Fitting a helical minibinder to bacterial serine acetyltransferase

This site on bacterial serine acetyltransferase poses a problem of mixed chemistry. Strands carrying greasy leucine, valine and isoleucine side chains lie beside loops rich in serine, asparagine and alanine. A binder has to cover the oily surface while finding partners for the polar groups it shields from water.

The target sequence is: MDIPASTQIGQGFKIEHIGGIVINSEAILGNNVTILNNVVIGMEKRGSRMGTPIIGDKVYIASGAVIVGKVKIGNNVLIAANSFVNFDVPDNSVVIGNKIISSPSATDSYI

The starting binder, 66 residues with two helices, is: QSRRKRYIKRQIRNTRIDIKIIIKTIKDVKKKEKNKKKRRKDLKELREALIYLLRRLKYLIRLLKA

The predicted pose of the binder on its target:
């Protein structure tokens, strides 16, 4: 597990399953973010998405999901296992693979 | 051999997680998405994803037993 101490993480950060987690130090995570094993929150080194993710409040990131580059993940977002996210995700969403489904209760039973 | 089984078990767990998420999301879309065209499109995609994941789960369980 590689989460640098300098990473900006809000209150209520929770790891439900330890192992294989990598978070780039430049990433910004809001409040009540929960992550499972093998999650990568990483930097993109080139292109229009160069940079690191900004993740909002009340976000659940399931096993093996990858969030990469200069993207904004909104509030109340559930990211399903093994999803690959290199795009912005609006508030109140469930991400399955590369699809975004609007869901006002996205994280209710998860967070 | 044990590394192969550990990988397969991890994929089974991830698949089960996604199935649970999709089932909940189907319920949420049915109840809360008021735009009939968008609801129909989202449900079609979610149901197709569910069918795929159920088939994947069955396949992974068979691999674990082999």

All structures and binding effects here are calculated, and none has been measured. Each design is made from the running best and compared with it. Substitutions are always in the binder, and the residues they touch belong to the target.

What happens with Ile21 to Tyr and Ile22 to Trp? In the first helix, Ile21 rests against the target's Leu78, Ala80 and Tyr110, and Ile22 against Ile96. Computed binding goes down sharply, and no reliable bound arrangement emerges. Two large rings may be more than this patch can hold, though either could be responsible.

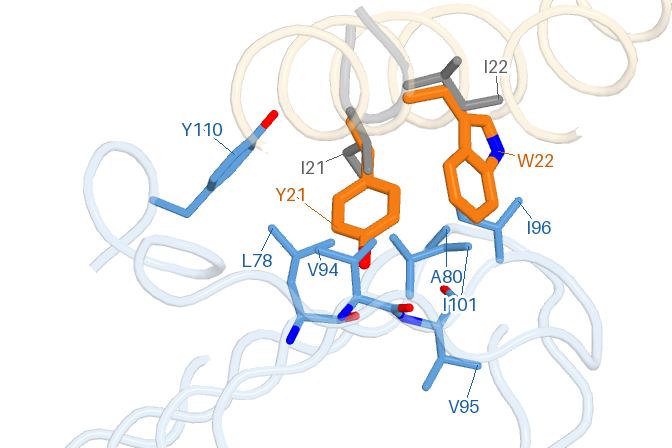
Ile21 to Tyr and Ile22 to Trp, laid onto the earlier pose near Leu78, Ala80, Ile96 and Tyr110, with old side chains gray, new ones orange and target residues blue. Throughout, dashed lines are the polar contacts of just the one model drawn; a bond that most other predictions lack is treated as absent in the text.

How does Lys20 to Arg fare? The lysine only grazes the target's Tyr110. Computed binding holds steady. Arginine keeps both the positive charge and the glancing contact, so the target probably sees little difference.

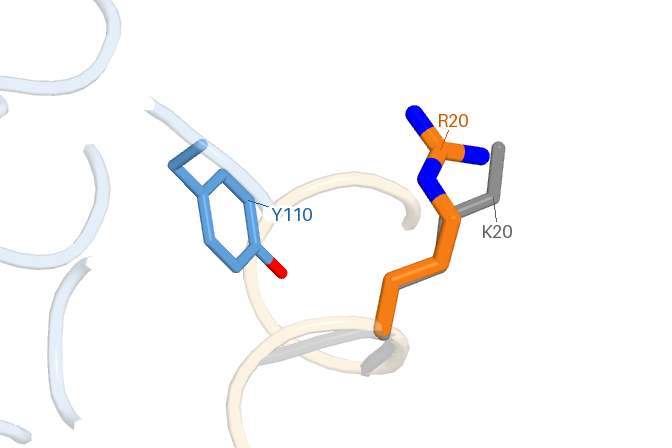
Lys20 to Arg beside the target's Tyr110.

What about Gln11 to Glu with Arg13 to Lys? Gln11 brushes the target's Asn82, while Arg13 hydrogen bonds to His17 and Asn37. Computed binding goes down. Glu11 still brushes Asn82, and the binder's Lys24 picks up a contact with Ser109, but Lys13 loses both hydrogen bonds. Lysine's shorter reach is a plausible cause, as is the new negative charge at 11.

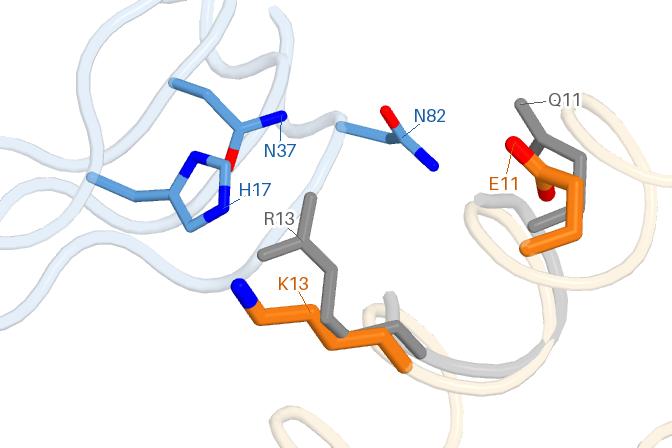
Arg13 to Lys and Gln11 to Glu with the target's His17, Asn37 and Asn82.

How do Gln11 to Met and Val29 to Glu work together? Both old residues make only light contact, Gln11 with the target's Asn82 and Val29 with Ile101 and Ser102. The result is a large drop in computed binding, with no convincing placement of the binder. Such faint contacts explain little, although a charge beside Ile101 could be costly.

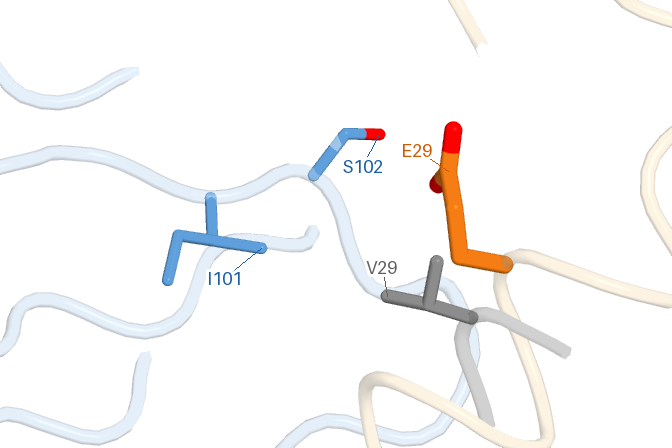
Val29 to Glu near the target's Ile101 and Ser102.

What does Asp18 to Asn do? The aspartate lies against the target's Ala80 and Ala81 and hydrogen bonds to the Ala81 backbone. Computed binding goes up by a wide margin, making this the running best. Asn18 keeps the bond and the packing with Ala81. Elsewhere, the binder's Asn14 gains a hydrogen bond to Ser63, and its Asp28 engages Ser105 more closely. A neutral amide is probably easier to bury against alanines than a carboxylate, which clings to water.

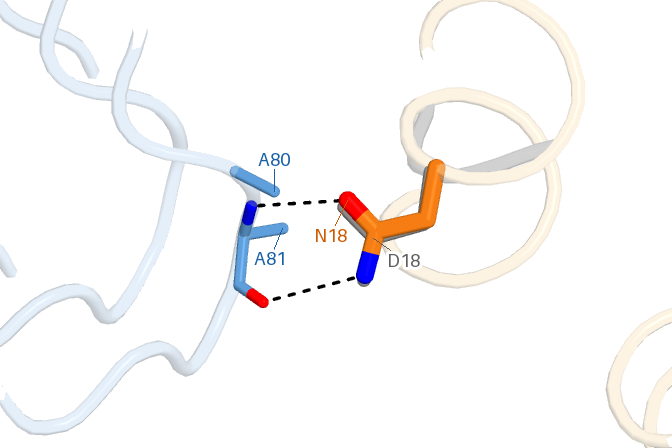
Asp18 to Asn at the target's Ala80 and Ala81.

What comes of Ile21 to Val plus Lys38 to Asn? Ile21 contacts the target's Leu78, Ala80 and Tyr110, and Lys38, in the second helix, just reaches Ser102. Down goes computed binding, and steeply. Val21 loses Ala80 and Asn38 makes no lasting contact. The binder's Arg13 settles against His17, but its Lys24 loses a backbone hydrogen bond to Ala106. These small shifts do not readily explain so large a fall.

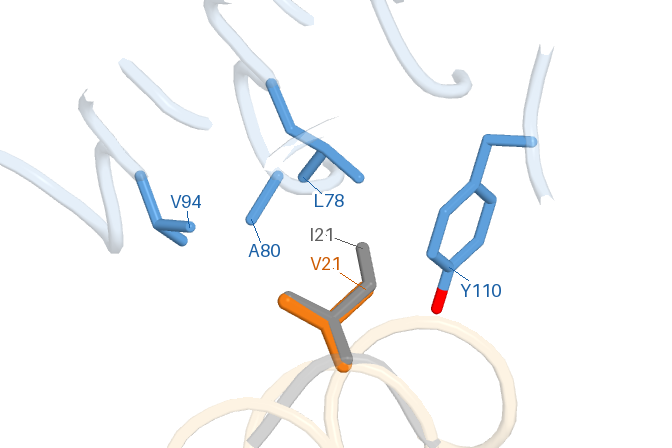
Ile21 to Val among the target's Leu78, Ala80, Val94 and Tyr110.

How does the site respond to Ile22 to Glu and Leu46 to Gln? Ile22 covers the target's Ile96, and Leu46, from the second helix, covers Ile101. Computed binding goes far down, and the complex cannot be modelled with confidence. Polar groups facing two isoleucines would likely give up water and get no hydrogen bonds in return.

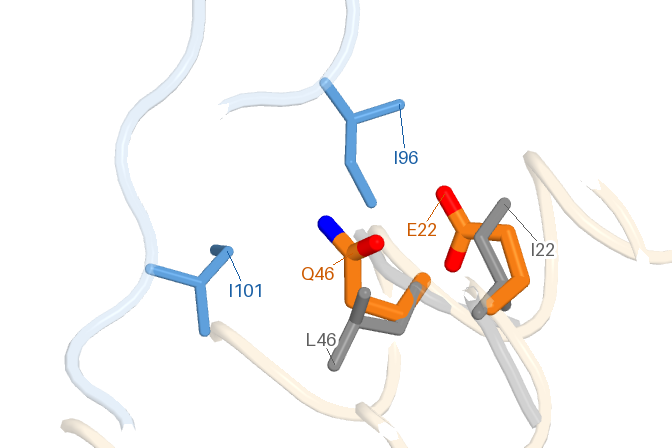
Leu46 to Gln and Ile22 to Glu facing the target's Ile96 and Ile101.

And Ile22 to Glu combined with Thr25 to Ile and Leu46 to Met? Ile22 and Leu46 meet the target's Ile96 and Ile101, while Thr25 sits on Val94 and Ile101. Computed binding again goes down heavily, leaving the binder's position uncertain. Glu22 is common to both designs and is the natural suspect, but it is never tested alone.

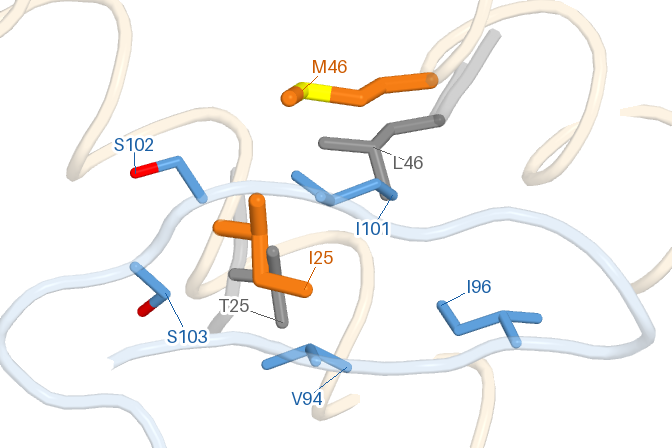
Thr25 to Ile and Leu46 to Met near the target's Val94, Ile96 and Ile101.

Does Tyr59 to Arg matter? This second-helix tyrosine has no regular contact with the target. Computed binding stays about level. Arginine makes no lasting contact either, as fits a position outside the interface.

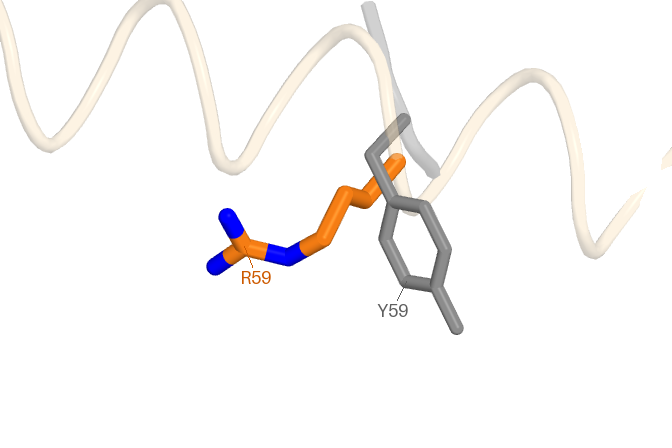
Tyr59 to Arg, with no target residue close enough to draw.

What is the effect of Asn18 to Asp with Lys24 to Tyr? Asn18 bonds to the target's Ala81 backbone. Lys24 bonds to the backbone of Ser105 and Ala106 and leans on Asp108 and Tyr110. There is a steep fall in computed binding. Tyr24 keeps the Ser105 bond and lies against Ser105 and Ser109, losing the other partners, while the binder's Thr25 slips off Ile101. Asp18 retains the Ala81 bond, but restoring its charge undoes a large gain and could account for much of the loss.

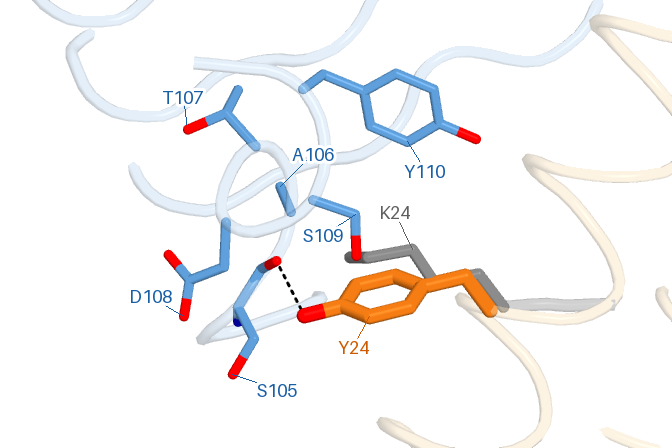
Lys24 to Tyr along the target loop from Ser105 to Tyr110.

What about Lys20 to Arg alongside Lys24 to Asp? Lys20 skims the target's Tyr110, and Lys24 spans Ser105, Ala106, Asp108 and Tyr110. Computed binding goes up, and both substitutions join the running best. Asp24 trades the old contacts for a hydrogen bond and packing with Tyr110, while Arg20 rests on that ring and bonds to the Ser109 backbone. Since Arg20 alone made no difference earlier, Asp24 or the pairing probably matters. Opposite charges one helical turn apart may steady each other around the tyrosine.

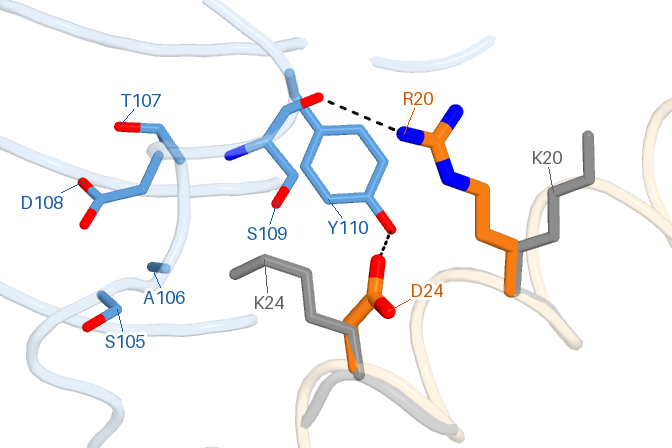
Lys24 to Asp and Lys20 to Arg beside the target loop from Ser105 to Tyr110.

How do Arg13 to Ser and Asp28 to Asn perform? Arg13 by now only brushes the target's His17 and Asn37. Asp28 hydrogen bonds to Ser103 and to both the side chain and backbone of Ser105. This pair sends computed binding down. Ser13 is out of contact, and Asn28 keeps only the Ser103 bond. Losing Ser105 looks the likelier cause, though the effects are not separated.

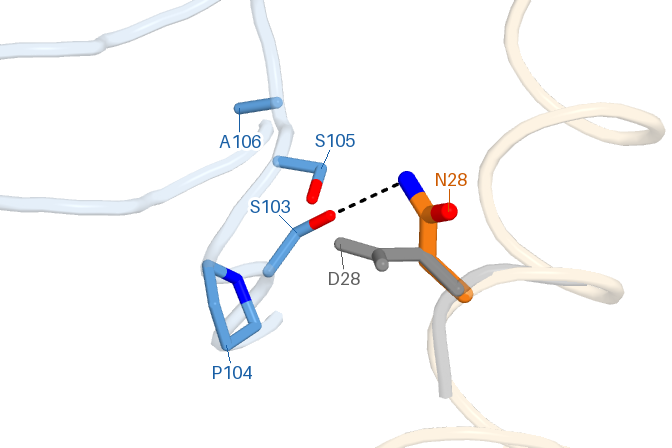
Asp28 to Asn at the target's Ser103, Pro104, Ser105 and Ala106.

What does Asp28 to Ser do by itself? The aspartate bridges the target's Ser103 and Ser105. Computed binding goes down. Ser28 holds only Ser103, and the binder's Lys32 also loses a hydrogen bond to Ser105. Neither neutral replacement keeps the bridge, suggesting that this loop's hydroxyls and backbone NH suit a carboxylate, which can accept several hydrogen bonds at once.

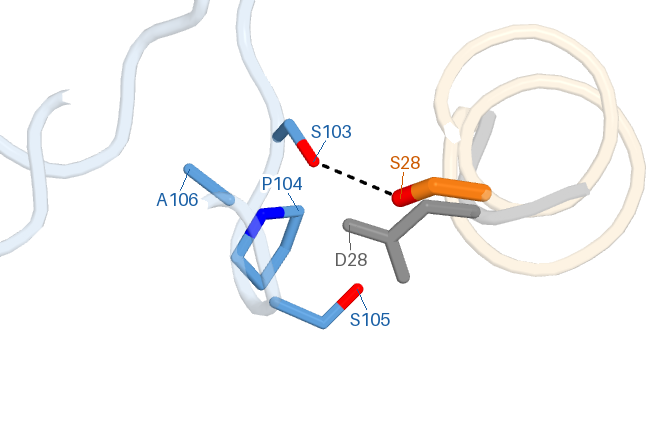
Asp28 to Ser beside the target's Ser103 and Ser105.

What follows from Arg20 to Met, Ile22 to Phe and Leu46 to Tyr? Arg20 engages the target's Ser109 and Tyr110, Ile22 touches Ile96, and Leu46 touches Ile101. Computed binding goes down a long way, with no dependable model of the complex. The new rings may crowd the isoleucines, echoing the design with Trp22, but the blame cannot be divided among the three substitutions.

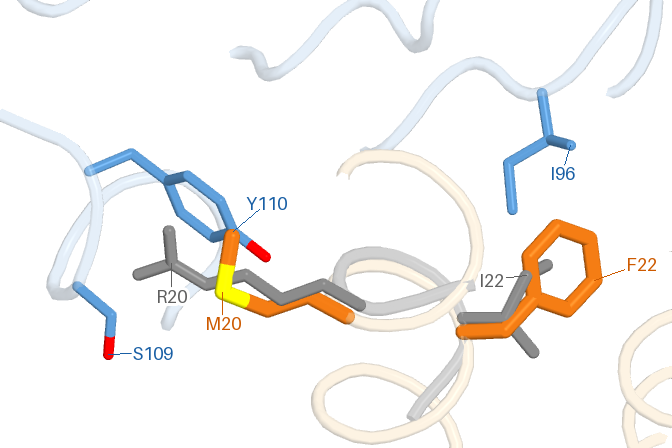
Arg20 to Met and Ile22 to Phe near the target's Ile96, Ser109 and Tyr110.

How about Ile17 to Leu, Ile22 to Val and Ala49 to Phe? Ile17 lightly touches the target's Leu36, Ala62, Ser63 and Ala81, Ile22 rests on Ile96, and Ala49, in the second helix, has no steady partner. Computed binding goes up, and all three enter the running best. Leu17 grazes Leu36, Tyr60, Ala62 and Tyr110, Val22 stays on Ile96, and Phe49 now covers Ile96 and Gly97. Glycine's lack of a side chain could let the ring lie close, perhaps helped by the smaller Val22, but no substitution here is isolated.

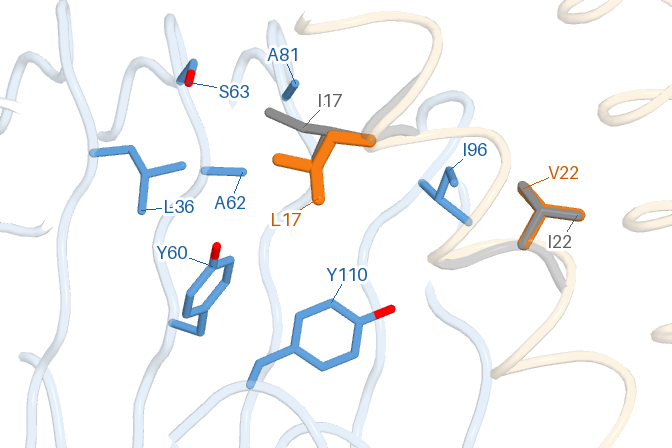
Ile17 to Leu and Ile22 to Val with the target's Leu36, Tyr60, Ala62, Ile96 and Tyr110.

What does Arg20 to Trp bring? In the running best, Arg20 lies against the target's Tyr110 but no longer bonds to Ser109. Computed binding is essentially unchanged. Tryptophan makes only faint contact with the tyrosine, so this position seems to be a tolerant edge of the interface.

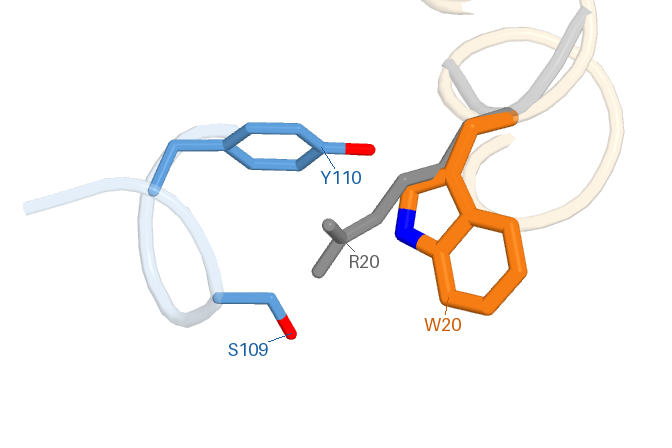
Arg20 to Trp next to the target's Ser109 and Tyr110.

Where do Val29 to Gly and Phe49 to Lys lead? Val29 skims the target's Ile101 and Ser102, and Phe49 covers Ile96 and Gly97. They take computed binding down. Gly29 loses contact, Lys49 reaches only Ile96, and the binder's Glu45 comes away from Lys99. Lysine probably covers this surface less well than a ring, and glycine may also loosen the helix.

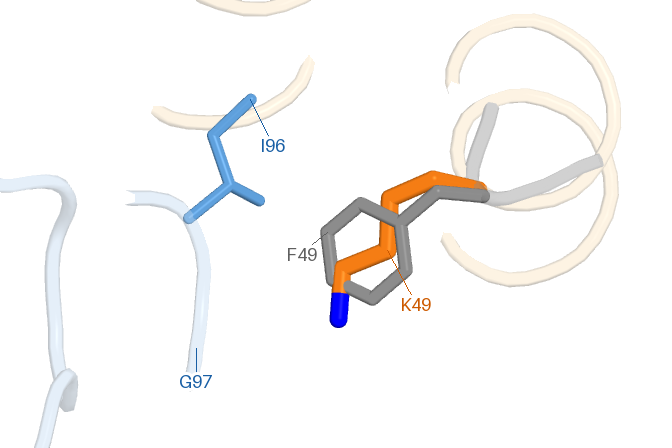
Phe49 to Lys over the target's Ile96 and Gly97.

What happens with Asn18 to Ile, Asp28 to Glu and Phe49 to Arg? The old residues hold the target's Ala81, the Ser103 and Ser105 pair, and Ile96 with Gly97, respectively. Computed binding goes down greatly, and no trustworthy pose is found. Isoleucine's side chain cannot hydrogen bond, glutamate may overshoot the serines, and arginine brings charge to a greasy patch. Any of these could contribute.

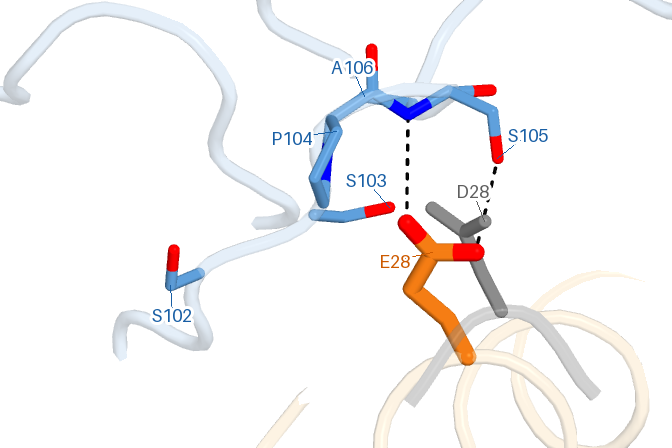
Asp28 to Glu beside the target loop from Ser102 to Ala106.

How does Ile21 to Val fare on its own? Ile21 now touches the target's Leu78, Ala80, Ile96 and Tyr110. Computed binding scarcely moves, and the running best keeps isoleucine. Val21 loses Ala80 but holds the rest, while the binder's Asp28 gains packing on Ser103 and its Asp24 loses packing on Tyr110. The earlier steep fall with Val21 may therefore reflect Lys38 to Asn, or the different surrounding residues in that design.

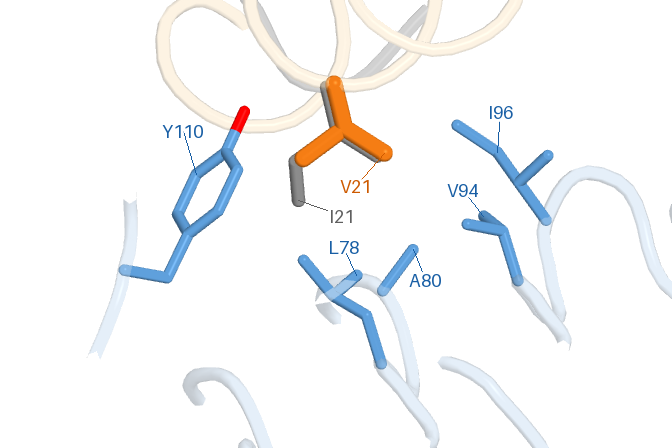
Ile21 to Val against the target's Leu78, Ala80, Val94, Ile96 and Tyr110.

The best design overall carries Ile17 to Leu, Asp18 to Asn, Lys20 to Arg, Ile22 to Val, Lys24 to Asp and Ala49 to Phe. Its computed binding is far above that of the start, and its interface is modelled with confidence.

Its sequence is: QSRRKRYIKRQIRNTRLNIRIVIDTIKDVKKKEKNKKKRRKDLKELREFLIYLLRRLKYLIRLLKA

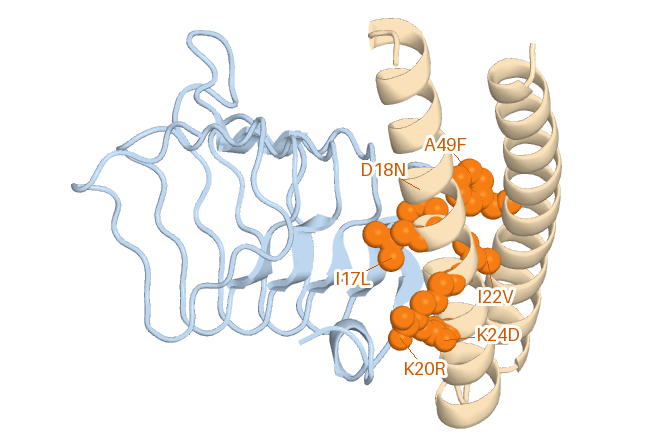
The whole final complex, with the target pale blue, the binder pale orange and the side chains that differ from the start as orange spheres.

The predictions favor a compact, largely nonpolar center. Binder positions 21 and 22 suit isoleucine or valine against the target's Leu78 and Ile96, with Thr25 and Leu46 covering Val94 and Ile101. An aromatic ring finds room at 49, over Ile96 and Gly97, although its benefit is seen only alongside other substitutions.

Around that center, the predictions favor closely matched polar groups. The clearest is a neutral asparagine at binder position 18 for the target's Ala81 backbone, near the bond from the binder's Asn14 to Ser63. Aspartate suits 28, where it bridges Ser103 and Ser105, and 24, where it meets Tyr110 in company with Arg20. Positions 20 and 59 tolerate the single substitutions tried.

The modelled results argue against a negative charge at 18 and against removing the carboxylate at 28. On the weaker evidence of combined substitutions, they also discourage large rings at 21, 22 and 46, polar or charged side chains at 22, 46 and 49, and replacing Arg13 or Val29.